# Designing a nanobody against a Sel1 repeat protein

The target is a Sel1 repeat family protein from Sulfuriferula nivalis.

Target sequence: MGWTLTLYQQSATQGYAPAQFQLGIMYDFGKGVQQDYVKAMNWYQKAADQGIAGAQNNLGFIYAKGKGVPQDYIQAMKWYMLAVNNGFTPAMQNMQNIKQLGVAVENGI

Starting nanobody, numbered sequentially along the chain: QVQLQESGGGLVQAGGSLRLSCAASGGTFSIDVMAWFRQAPGKAREFAAGIEWNTGSTDYEDSVKGRFTISRDNAKNTMYLQMNSLKPEDTAVYYCAAADYYRYGNRFSRGYPDYWGKGTQVTVSS

Backbone model:
């Protein structure tokens, strides 16, 4: 529990999207807090709703892997697509990976 | 499921070298990044080196820069760690790790792995 967590919590509670995103990262990776995907998702959601592309991508990851929520590739693709549209081009590879899984399932029966 | 199999660990004297290998199997077509983590006795597991699978871009923890070299062979789905100038403080269990989706964050902390090998012991005697 450091100065960094307290500062981000104050700013994020006031609605500051970059701080919300940083809190999401901290819970996602367990940086200065115990790792918690549900808390990470909640903070990412707030930042993603404000257009933070990194948060949109990471929310897509949470749905793609089912981390703290049921796995949902439709939701994952939705969030990855928003991240790409907001300039976060690495999400394109994530979308391609999901498409490849869909092709593999379709063809590997 | 991606499965990871490490090899190459062992006992070596300080100043010596080892080469670790990690073979990936299963759903490897989706691998985004692979990495080596290590866990010294009584310490937390820590990132040592990582490689983006498609680009070959690498990153290293400061304590191993210049001594360790990570590489990959896409045809064999195998990652390697060449460890030179080994020191007693490099003694640890070395884990192969992989992730099949990119997450935004700082470097390989953001790409923290979804899959882990069982680890291979490296012991460096003084």
């Amino acid at each position: 529990m450091g100065w960094t967590l307290t500062l981000y919590q104050q700013s994020a509670t006031q609605g500051y999207a970059p701080a919300q995103f940083q809190l999401g990262i901290m819970y996602d990776f367990g940086k200065g807090v115990q790792q918690d995907y549900v808390k990470a998702m909640n903070w990412y959601q707030k930042a993603a709703d404000q257009g933070i592309a990194g948060a949109q991508n990471n929310l897509g990851f949470i749905y793609a892997k089912g981390k703290g929520v049921p796995q949902d590739y439709i939701q994952a693709m939705k969030w990855y697509m928003l991240a790409v549209n907001n300039g976060f081009t690495p999400a394109m590879q994530n979308m391609q990976n999901i498409k490849q899984l869909g092709v593999a399932v379709e063809n590997g029966i | 499921q991606v499965q990871l199999q490490e090899s190459g660990g062992g006992l070596v004297q300080a100043g010596g070298s080892l080469r670790l290998s990690c073979a990936a199997s299963g759903g490897t077509f989706s691998i985004d990044v692979m990495a080596w983590f290590r866990q010294a006795p009584g310490k937390a597991r820590e990132f040592a080196a990582g490689i983006e699978w498609n680009t070959g871009s690498t990153d290293y923890e400061d304590s191993v820069k210049g001594r360790f070299t990570i590489s990959r062979d896409n045809a064999k789905n195998t990652m390697y760690l060449q460890m030179n100038s080994l020191k007693p403080e490099d003694t640890a269990v070395y884990y192969c790790a992989a992730a099949d989706y990119y997450r935004y964050g700082n470097r390989f902390s953001r790409g923290y792995p979804d899959y882990w090998g069982k680890g291979t012991q490296v012991t460096v005697s003084s």

None of these binders has been made or assayed, so every structure and binding effect is a computed prediction.

## 1. A99H and Y102N

Q: The starting nanobody is the first template, meaning the best design so far. What happens when its third binding loop, CDR3, receives A99H and Y102N?

A: Predicted affinity is lower, and the template stays. A small side chain grows and an aromatic ring gives way to an amide, but neither design docks reliably, so contacts cannot explain the result.

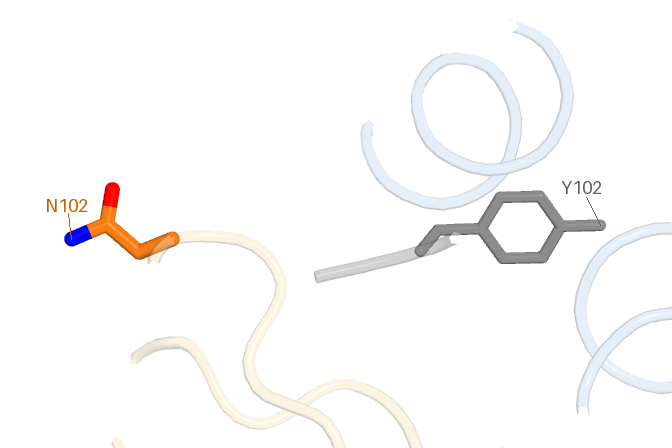
Y102N, with the template laid onto the variant's pose, the old side chain gray and the new one orange; target residues, blue in close-ups, are too distant to appear. In every panel, a dashed line is a polar contact in that particular model; a bond that most other predictions lack is treated as absent in the text.

## 2. G111M and D114I

Q: G111M and D114I put two hydrophobic side chains late in CDR3. How does the variant compare?

A: Computed binding goes down, and neither substitution is kept. The loop loses a flexible glycine and a negative charge, but without a dependable pose neither loss can be singled out.

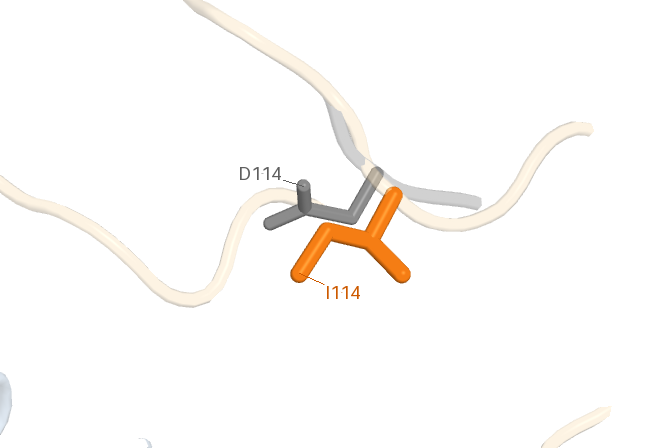
D114I, with the template laid onto the variant's pose and no target residue near enough to draw.

## 3. Y104L

Q: What follows from Y104L, which trades an aromatic CDR3 side chain for an aliphatic one?

A: The variant is predicted to bind more weakly, so the template retains Tyr104. Its placement on the target is too uncertain to supply a reason.

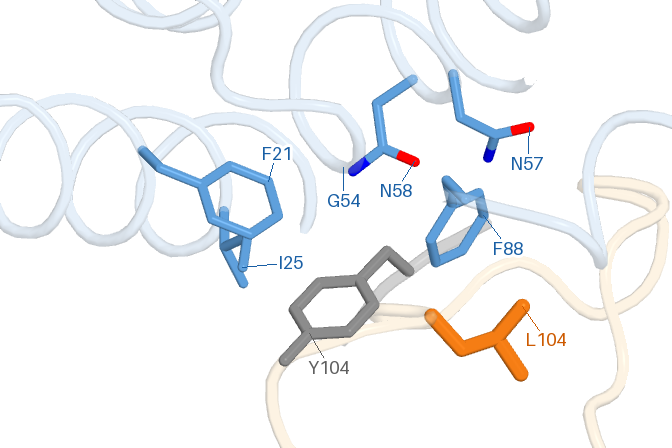
Y104L with target Phe21, Ile25, Gly54, Asn57, Asn58 and Phe88.

## 4. R103T

Q: R103T replaces a long, positive CDR3 side chain with a short, neutral one. What is the effect?

A: Predicted affinity is lower, and Arg103 stays in the binder. Length or charge may matter here, although neither design has a trustworthy pose to show how.

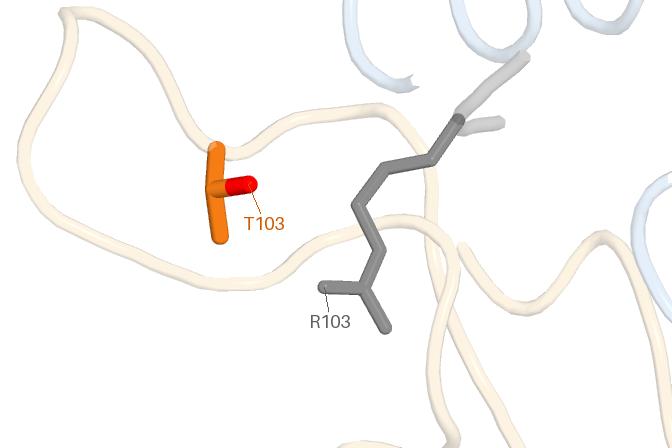
R103T, with the template overlaid on the variant's pose and no target residue in drawing range.

## 5. D100T and S109F

Q: How does CDR3 respond to D100T, which removes a charge, together with S109F, which adds a ring?

A: Computed binding goes down, and the pair is discarded. The binder still has no settled position, and the two effects cannot be separated.

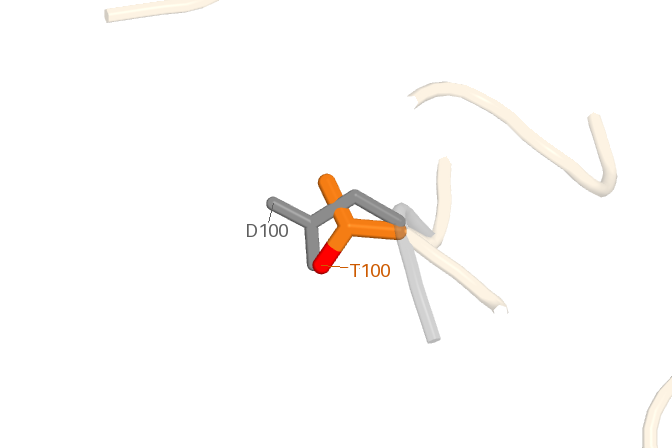
D100T, with the template laid onto the variant's pose and no target residue close enough to show.

## 6. D100S and R103Y

Q: D100S and R103Y remove opposite charges from CDR3. Where does that leave the variant?

A: It is predicted to bind more weakly, leaving the starting sequence as the template. Docking remains uncertain, so no particular contact accounts for the drop.

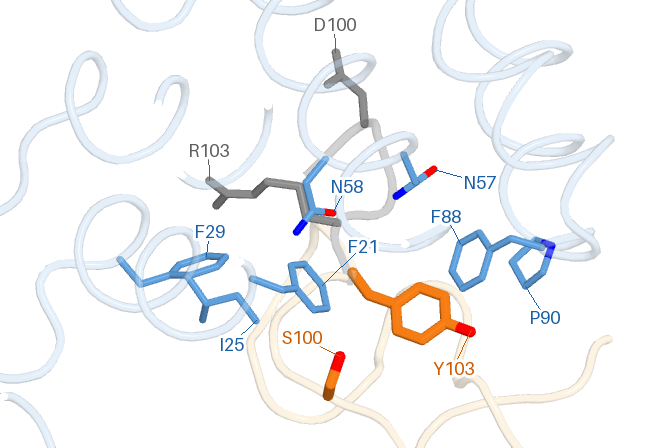
R103Y and D100S with target Phe21, Ile25, Phe29, Asn57, Asn58, Phe88 and Pro90.

## 7. D100L

Q: What does D100L, an exchange of acid for hydrocarbon in CDR3, do on its own?

A: Predicted affinity is far higher, and this variant becomes the template. The binder now adopts a well-defined pose, in which the backbone of its Leu100 hydrogen-bonds to target Asn97.

A backbone bond does not itself explain a preference for leucine. Plausibly, a nonpolar residue lets the loop settle against the target helix without the cost of desolvating a charge. Threonine and serine also remove that charge and bring no gain, but both are polar and each comes with a second substitution.

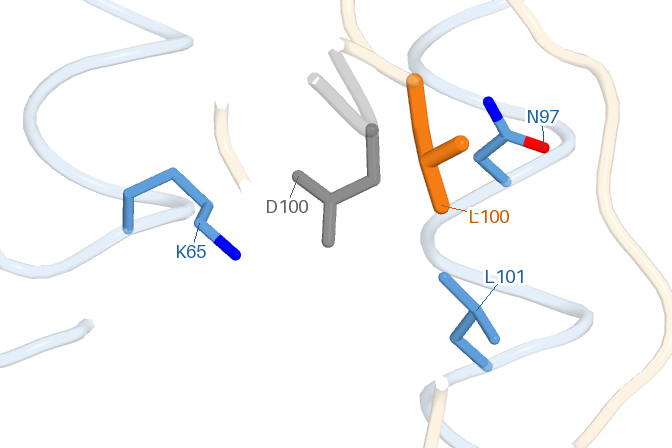
D100L with target Lys65, Asn97 and Leu101.

## 8. Y101T

Q: Next door in CDR3, Y101T keeps a hydroxyl but removes the ring. What results?

A: The modelled interface deteriorates sharply, and the substitution is rejected. In the template, Tyr101 lies against target Phe61, Lys65, Asn94, Asn97 and Ile98. With threonine, the binder no longer docks convincingly. The broad ring probably serves as an anchor across a helical surface that threonine is too short to span.

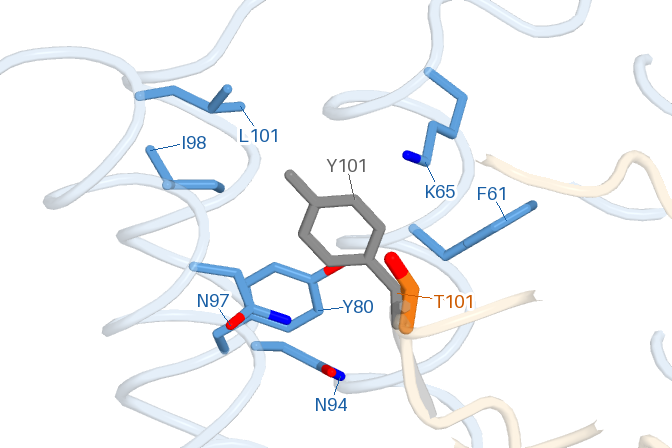
Y101T with target Phe61, Lys65, Tyr80, Asn94, Asn97, Ile98 and Leu101.

## 9. N106D and G111E

Q: N106D and G111E add two negative charges to CDR3. How does the design fare?

A: Computed binding goes up, and both substitutions enter the template. Binder Asn106 only grazes target Phe29 and Lys31, whereas Asp106 rests against Lys31 and forms a salt bridge with it. Binder Gly111 skims target Phe29 and Tyr37, whereas Glu111 packs against Phe29. Either the charge pairing or the added packing could supply the gain.

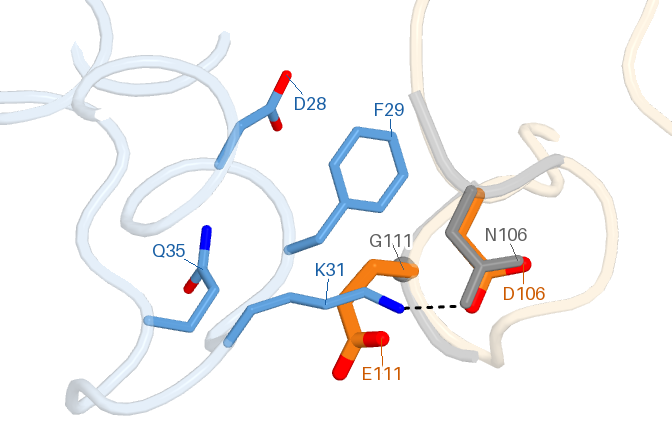
G111E and N106D with target Asp28, Phe29, Lys31 and Gln35.

## 10. D114L

Q: D114L turns another aspartate into leucine, near the end of CDR3. What happens here?

A: Predicted affinity is far lower, so the template is unchanged. Binder Asp114 sits against target Phe61 and Lys65, and with leucine the pose becomes unreliable. An acid probably suits the neighborhood of the positive lysine. This agrees with variant 2, although D114I is not isolated there.

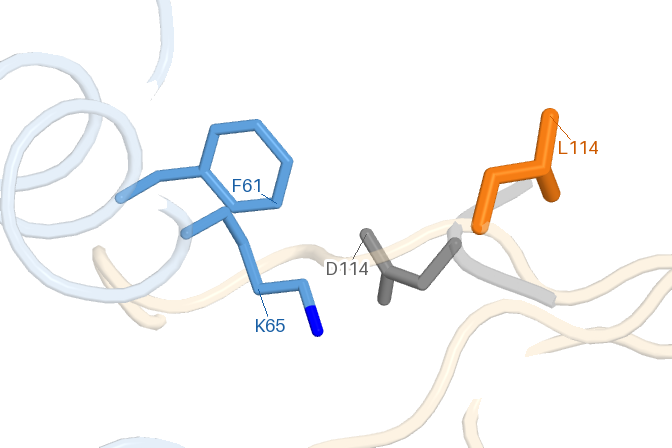
D114L, with the variant laid onto the template's pose, beside target Phe61 and Lys65.

## 11. S30Y and R103L

Q: What comes of pairing S30Y in the first binding loop, CDR1, with R103L in CDR3?

A: The variant is predicted to bind much more weakly and is dropped. Binder Leu103 preserves arginine's packing with target Phe29, Asn58 and Phe61, but loses the contact and salt bridge with Asp28. Binder Tyr30 keeps serine's contact with target Gln93 and backbone bond to Asn97, while adding packing with Gln96 and Asn97.

Elsewhere, target Lys65 gains a backbone hydrogen bond with binder Tyr112 and a salt bridge with Asp114, but loses its packing with Tyr101. Binder Val2 also loses target Leu101, and binder Glu111 loses target Phe29. The missing bridge to Asp28 is a plausible cause, though the paired substitutions prevent a firm assignment.

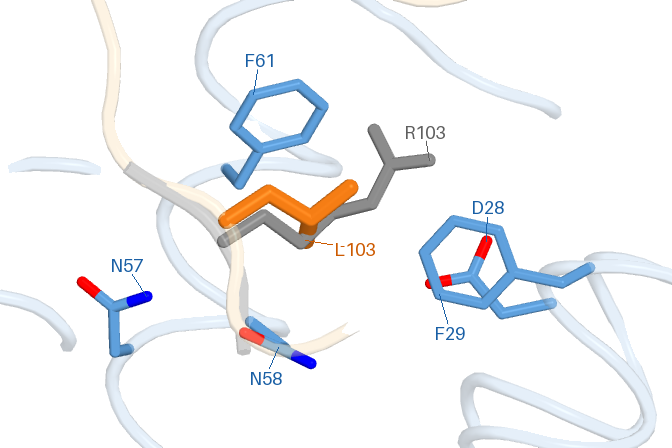
R103L with target Asp28, Phe29, Asn57, Asn58 and Phe61.

## 12. S30Q and D106L

Q: S30Q lengthens a polar CDR1 side chain, and D106L makes a CDR3 position hydrophobic. What is the net effect?

A: Predicted affinity is about the same, and the template stays. Like serine, binder Gln30 touches target Gln93 and makes a backbone bond to Asn97. Binder Leu106 gives up the salt bridge with target Lys31 and leans on target Phe29 instead. The bridge therefore seems replaceable, perhaps because hydrophobic packing compensates.

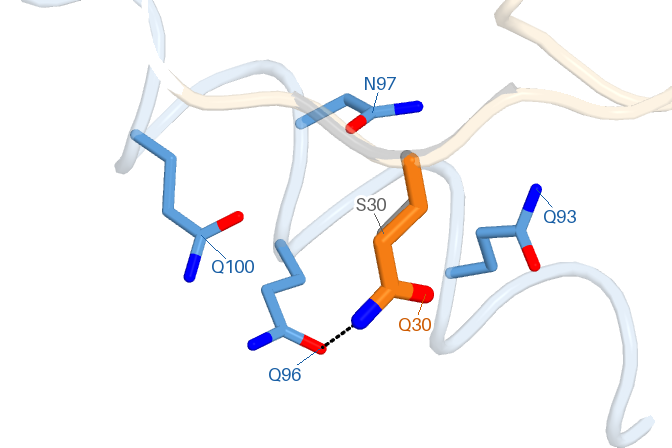
S30Q with target Gln93, Gln96, Asn97 and Gln100.

## 13. Y102F

Q: Y102F removes a hydroxyl from a CDR3 ring. Does it matter?

A: Computed binding is essentially unchanged, and the template keeps Tyr102. Phenylalanine preserves the backbone hydrogen bonds to target Asn57 and Asn94 and the packing with Phe88. Contact with target Pro90 disappears, while binder Tyr104 picks up target Gly54. The hydroxyl appears to contribute little.

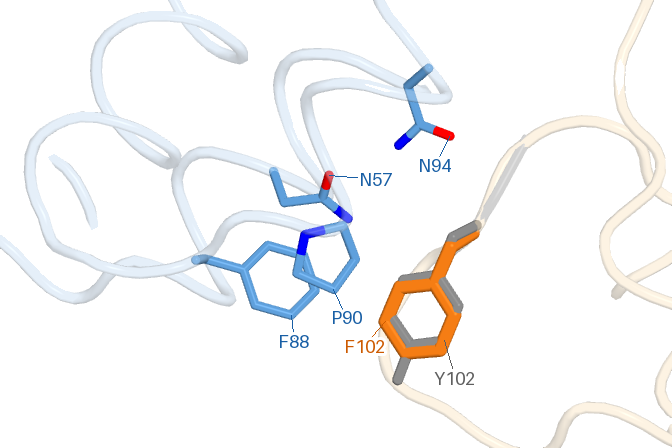
Y102F with target Asn57, Phe88, Pro90 and Asn94.

## 14. Y104V

Q: Y104V places a small, branched side chain in CDR3. How does it compare with tyrosine?

A: The modelled interface improves, and this variant becomes the template. Binder Val104 still meets target Phe21 and Phe88 and keeps the backbone bond to Asn58, though tyrosine's contact with Ile25 is gone.

Compact valine may fit more easily against the two target rings, but the contacts alone do not explain the gain. Nor is any aliphatic residue necessarily enough: leucine lowers predicted affinity in variant 3, albeit in a template with no stable pose.

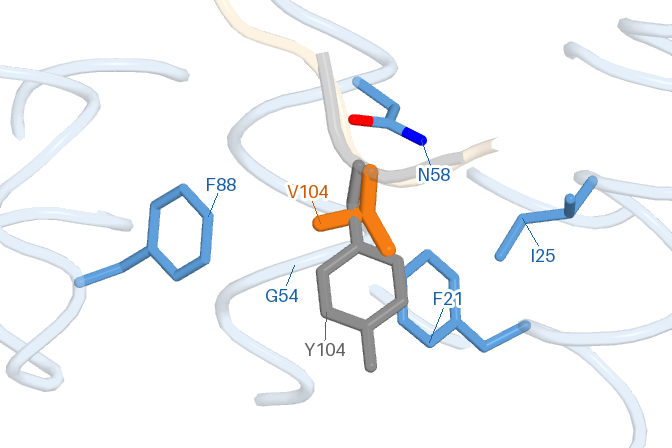
Y104V with target Phe21, Ile25, Gly54, Asn58 and Phe88.

## 15. A99S and S109A

Q: A99S adds a hydroxyl to CDR3 and S109A removes one. What do they do together?

A: Computed binding goes down steeply, and neither is kept. Binder position 99 has no persistent target contact with either side chain, and position 109 loses only a glancing touch of target Phe29. Nearby, binder Asp106 loses its packing and salt bridge with target Lys31, which instead hydrogen-bonds to the backbone of binder Gly105.

Variant 12 gives up that bridge at no net cost, so the contacts do not fully explain the drop. One or both positions may help shape the loop.

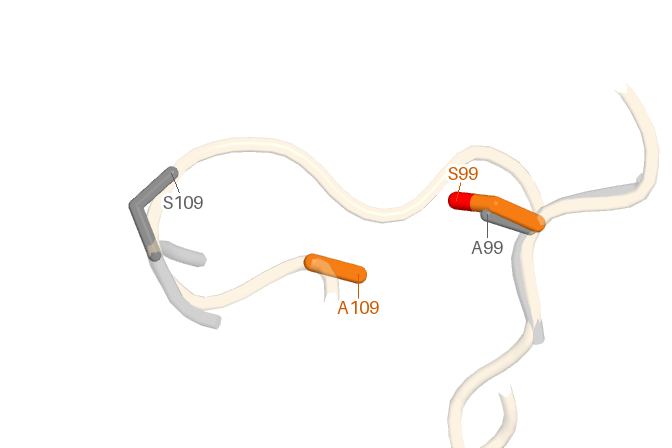
S109A and A99S, with the template laid onto the variant's pose and no target residue near enough to draw.

## 16. G105M

Q: What happens when G105M gives a CDR3 glycine a long, nonpolar side chain?

A: Predicted affinity is much lower, and the template retains glycine. Binder Gly105 only brushes target Ile25 and Phe29. Met105 packs against both and against target Lys31, while binder Asp106 loses its packing with that lysine. The added contacts may come at the price of crowding a neighbor or straining a turn that favors glycine.

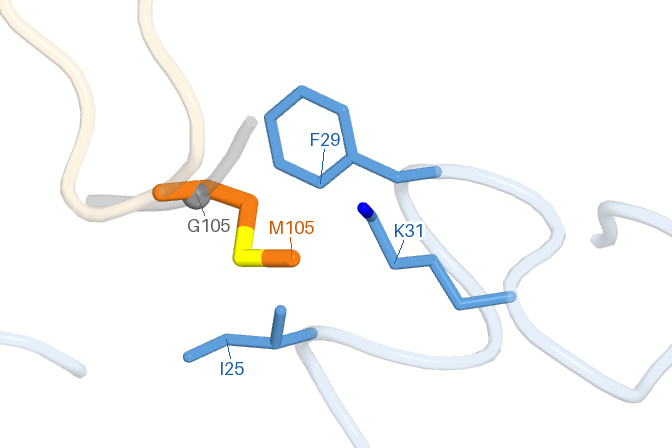
G105M with target Ile25, Phe29 and Lys31.

## 17. D32L and Y102T

Q: How does the binder respond to D32L in CDR1 combined with Y102T in CDR3?

A: It is predicted to bind far more weakly, and the template stands. Binder Leu32 rests on target Gln93, which aspartate hardly reaches. Binder Thr102 keeps the backbone bonds to target Asn57 and Asn94 and the contacts with Phe88 and Pro90. However, packing is lost between binder Asp106 and target Lys31, and between binder Asp114 and target Lys65.

The local contacts do not explain the decline. The more distant losses suggest a shift in CDR3, which either substitution could cause.

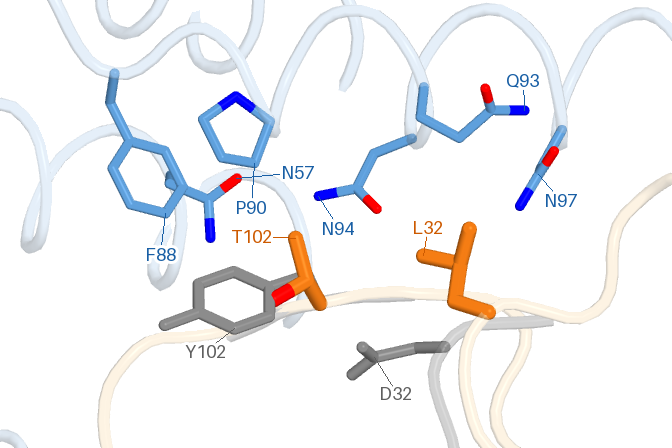
Y102T and D32L with target Asn57, Phe88, Pro90, Gln93, Asn94 and Asn97.

## The resulting design

The best design is variant 14, carrying D100L, Y104V, N106D and G111E. It is predicted to bind far more tightly than the starting nanobody, and its interface is modelled with confidence.

Final sequence: QVQLQESGGGLVQAGGSLRLSCAASGGTFSIDVMAWFRQAPGKAREFAAGIEWNTGSTDYEDSVKGRFTISRDNAKNTMYLQMNSLKPEDTAVYYCAAALYYRVGDRFSREYPDYWGKGTQVTVSS

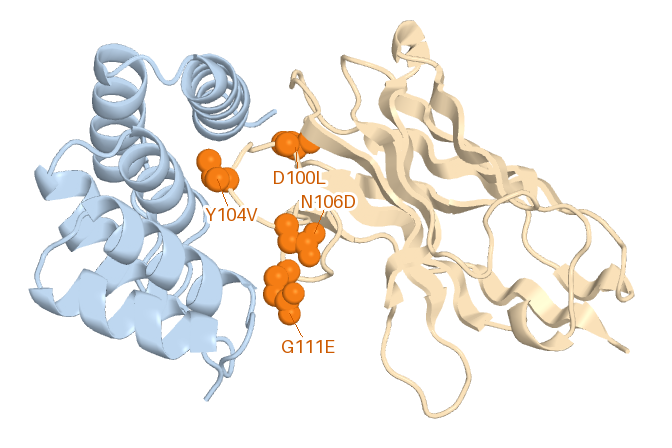
The whole final complex, with the target pale blue, the binder pale orange and the side chains that differ from the start as orange spheres.

## What this target wants from a binder

The predictions favor an interface carried by binder residues 100 to 104, with backbone hydrogen bonds to target Asn57, Asn58, Asn94 and Asn97. In that stretch they favor nonpolar leucine at 100, a broad tyrosine ring at 101, and either tyrosine or phenylalanine at 102. Arginine at 103 pairs with target Asp28, and compact valine at 104 meets target Phe21 and Phe88.

Around this core, the models favor binder Asp114 beside target Lys65, to which binder Tyr115 also hydrogen-bonds. Binder Asp106 and Glu111 help as a pair near target Phe29 and Lys31, although leucine at 106 is tolerated alongside S30Q. Binder Tyr112 also covers target Phe29. Binder Val2, Thr28, Phe29 and Ser30 add contacts along the target helix from Gln93 to Leu101.

The predictions argue against threonine at binder position 101, methionine in place of Gly105, and a hydrophobic residue at 114. Every replacement tried for Arg103 accompanies lower predicted affinity, as do the pairs A99S with S109A and D32L with Y102T. Extra contacts do not guarantee better computed binding, and even residues that scarcely reach the target may be needed to hold the loop in shape.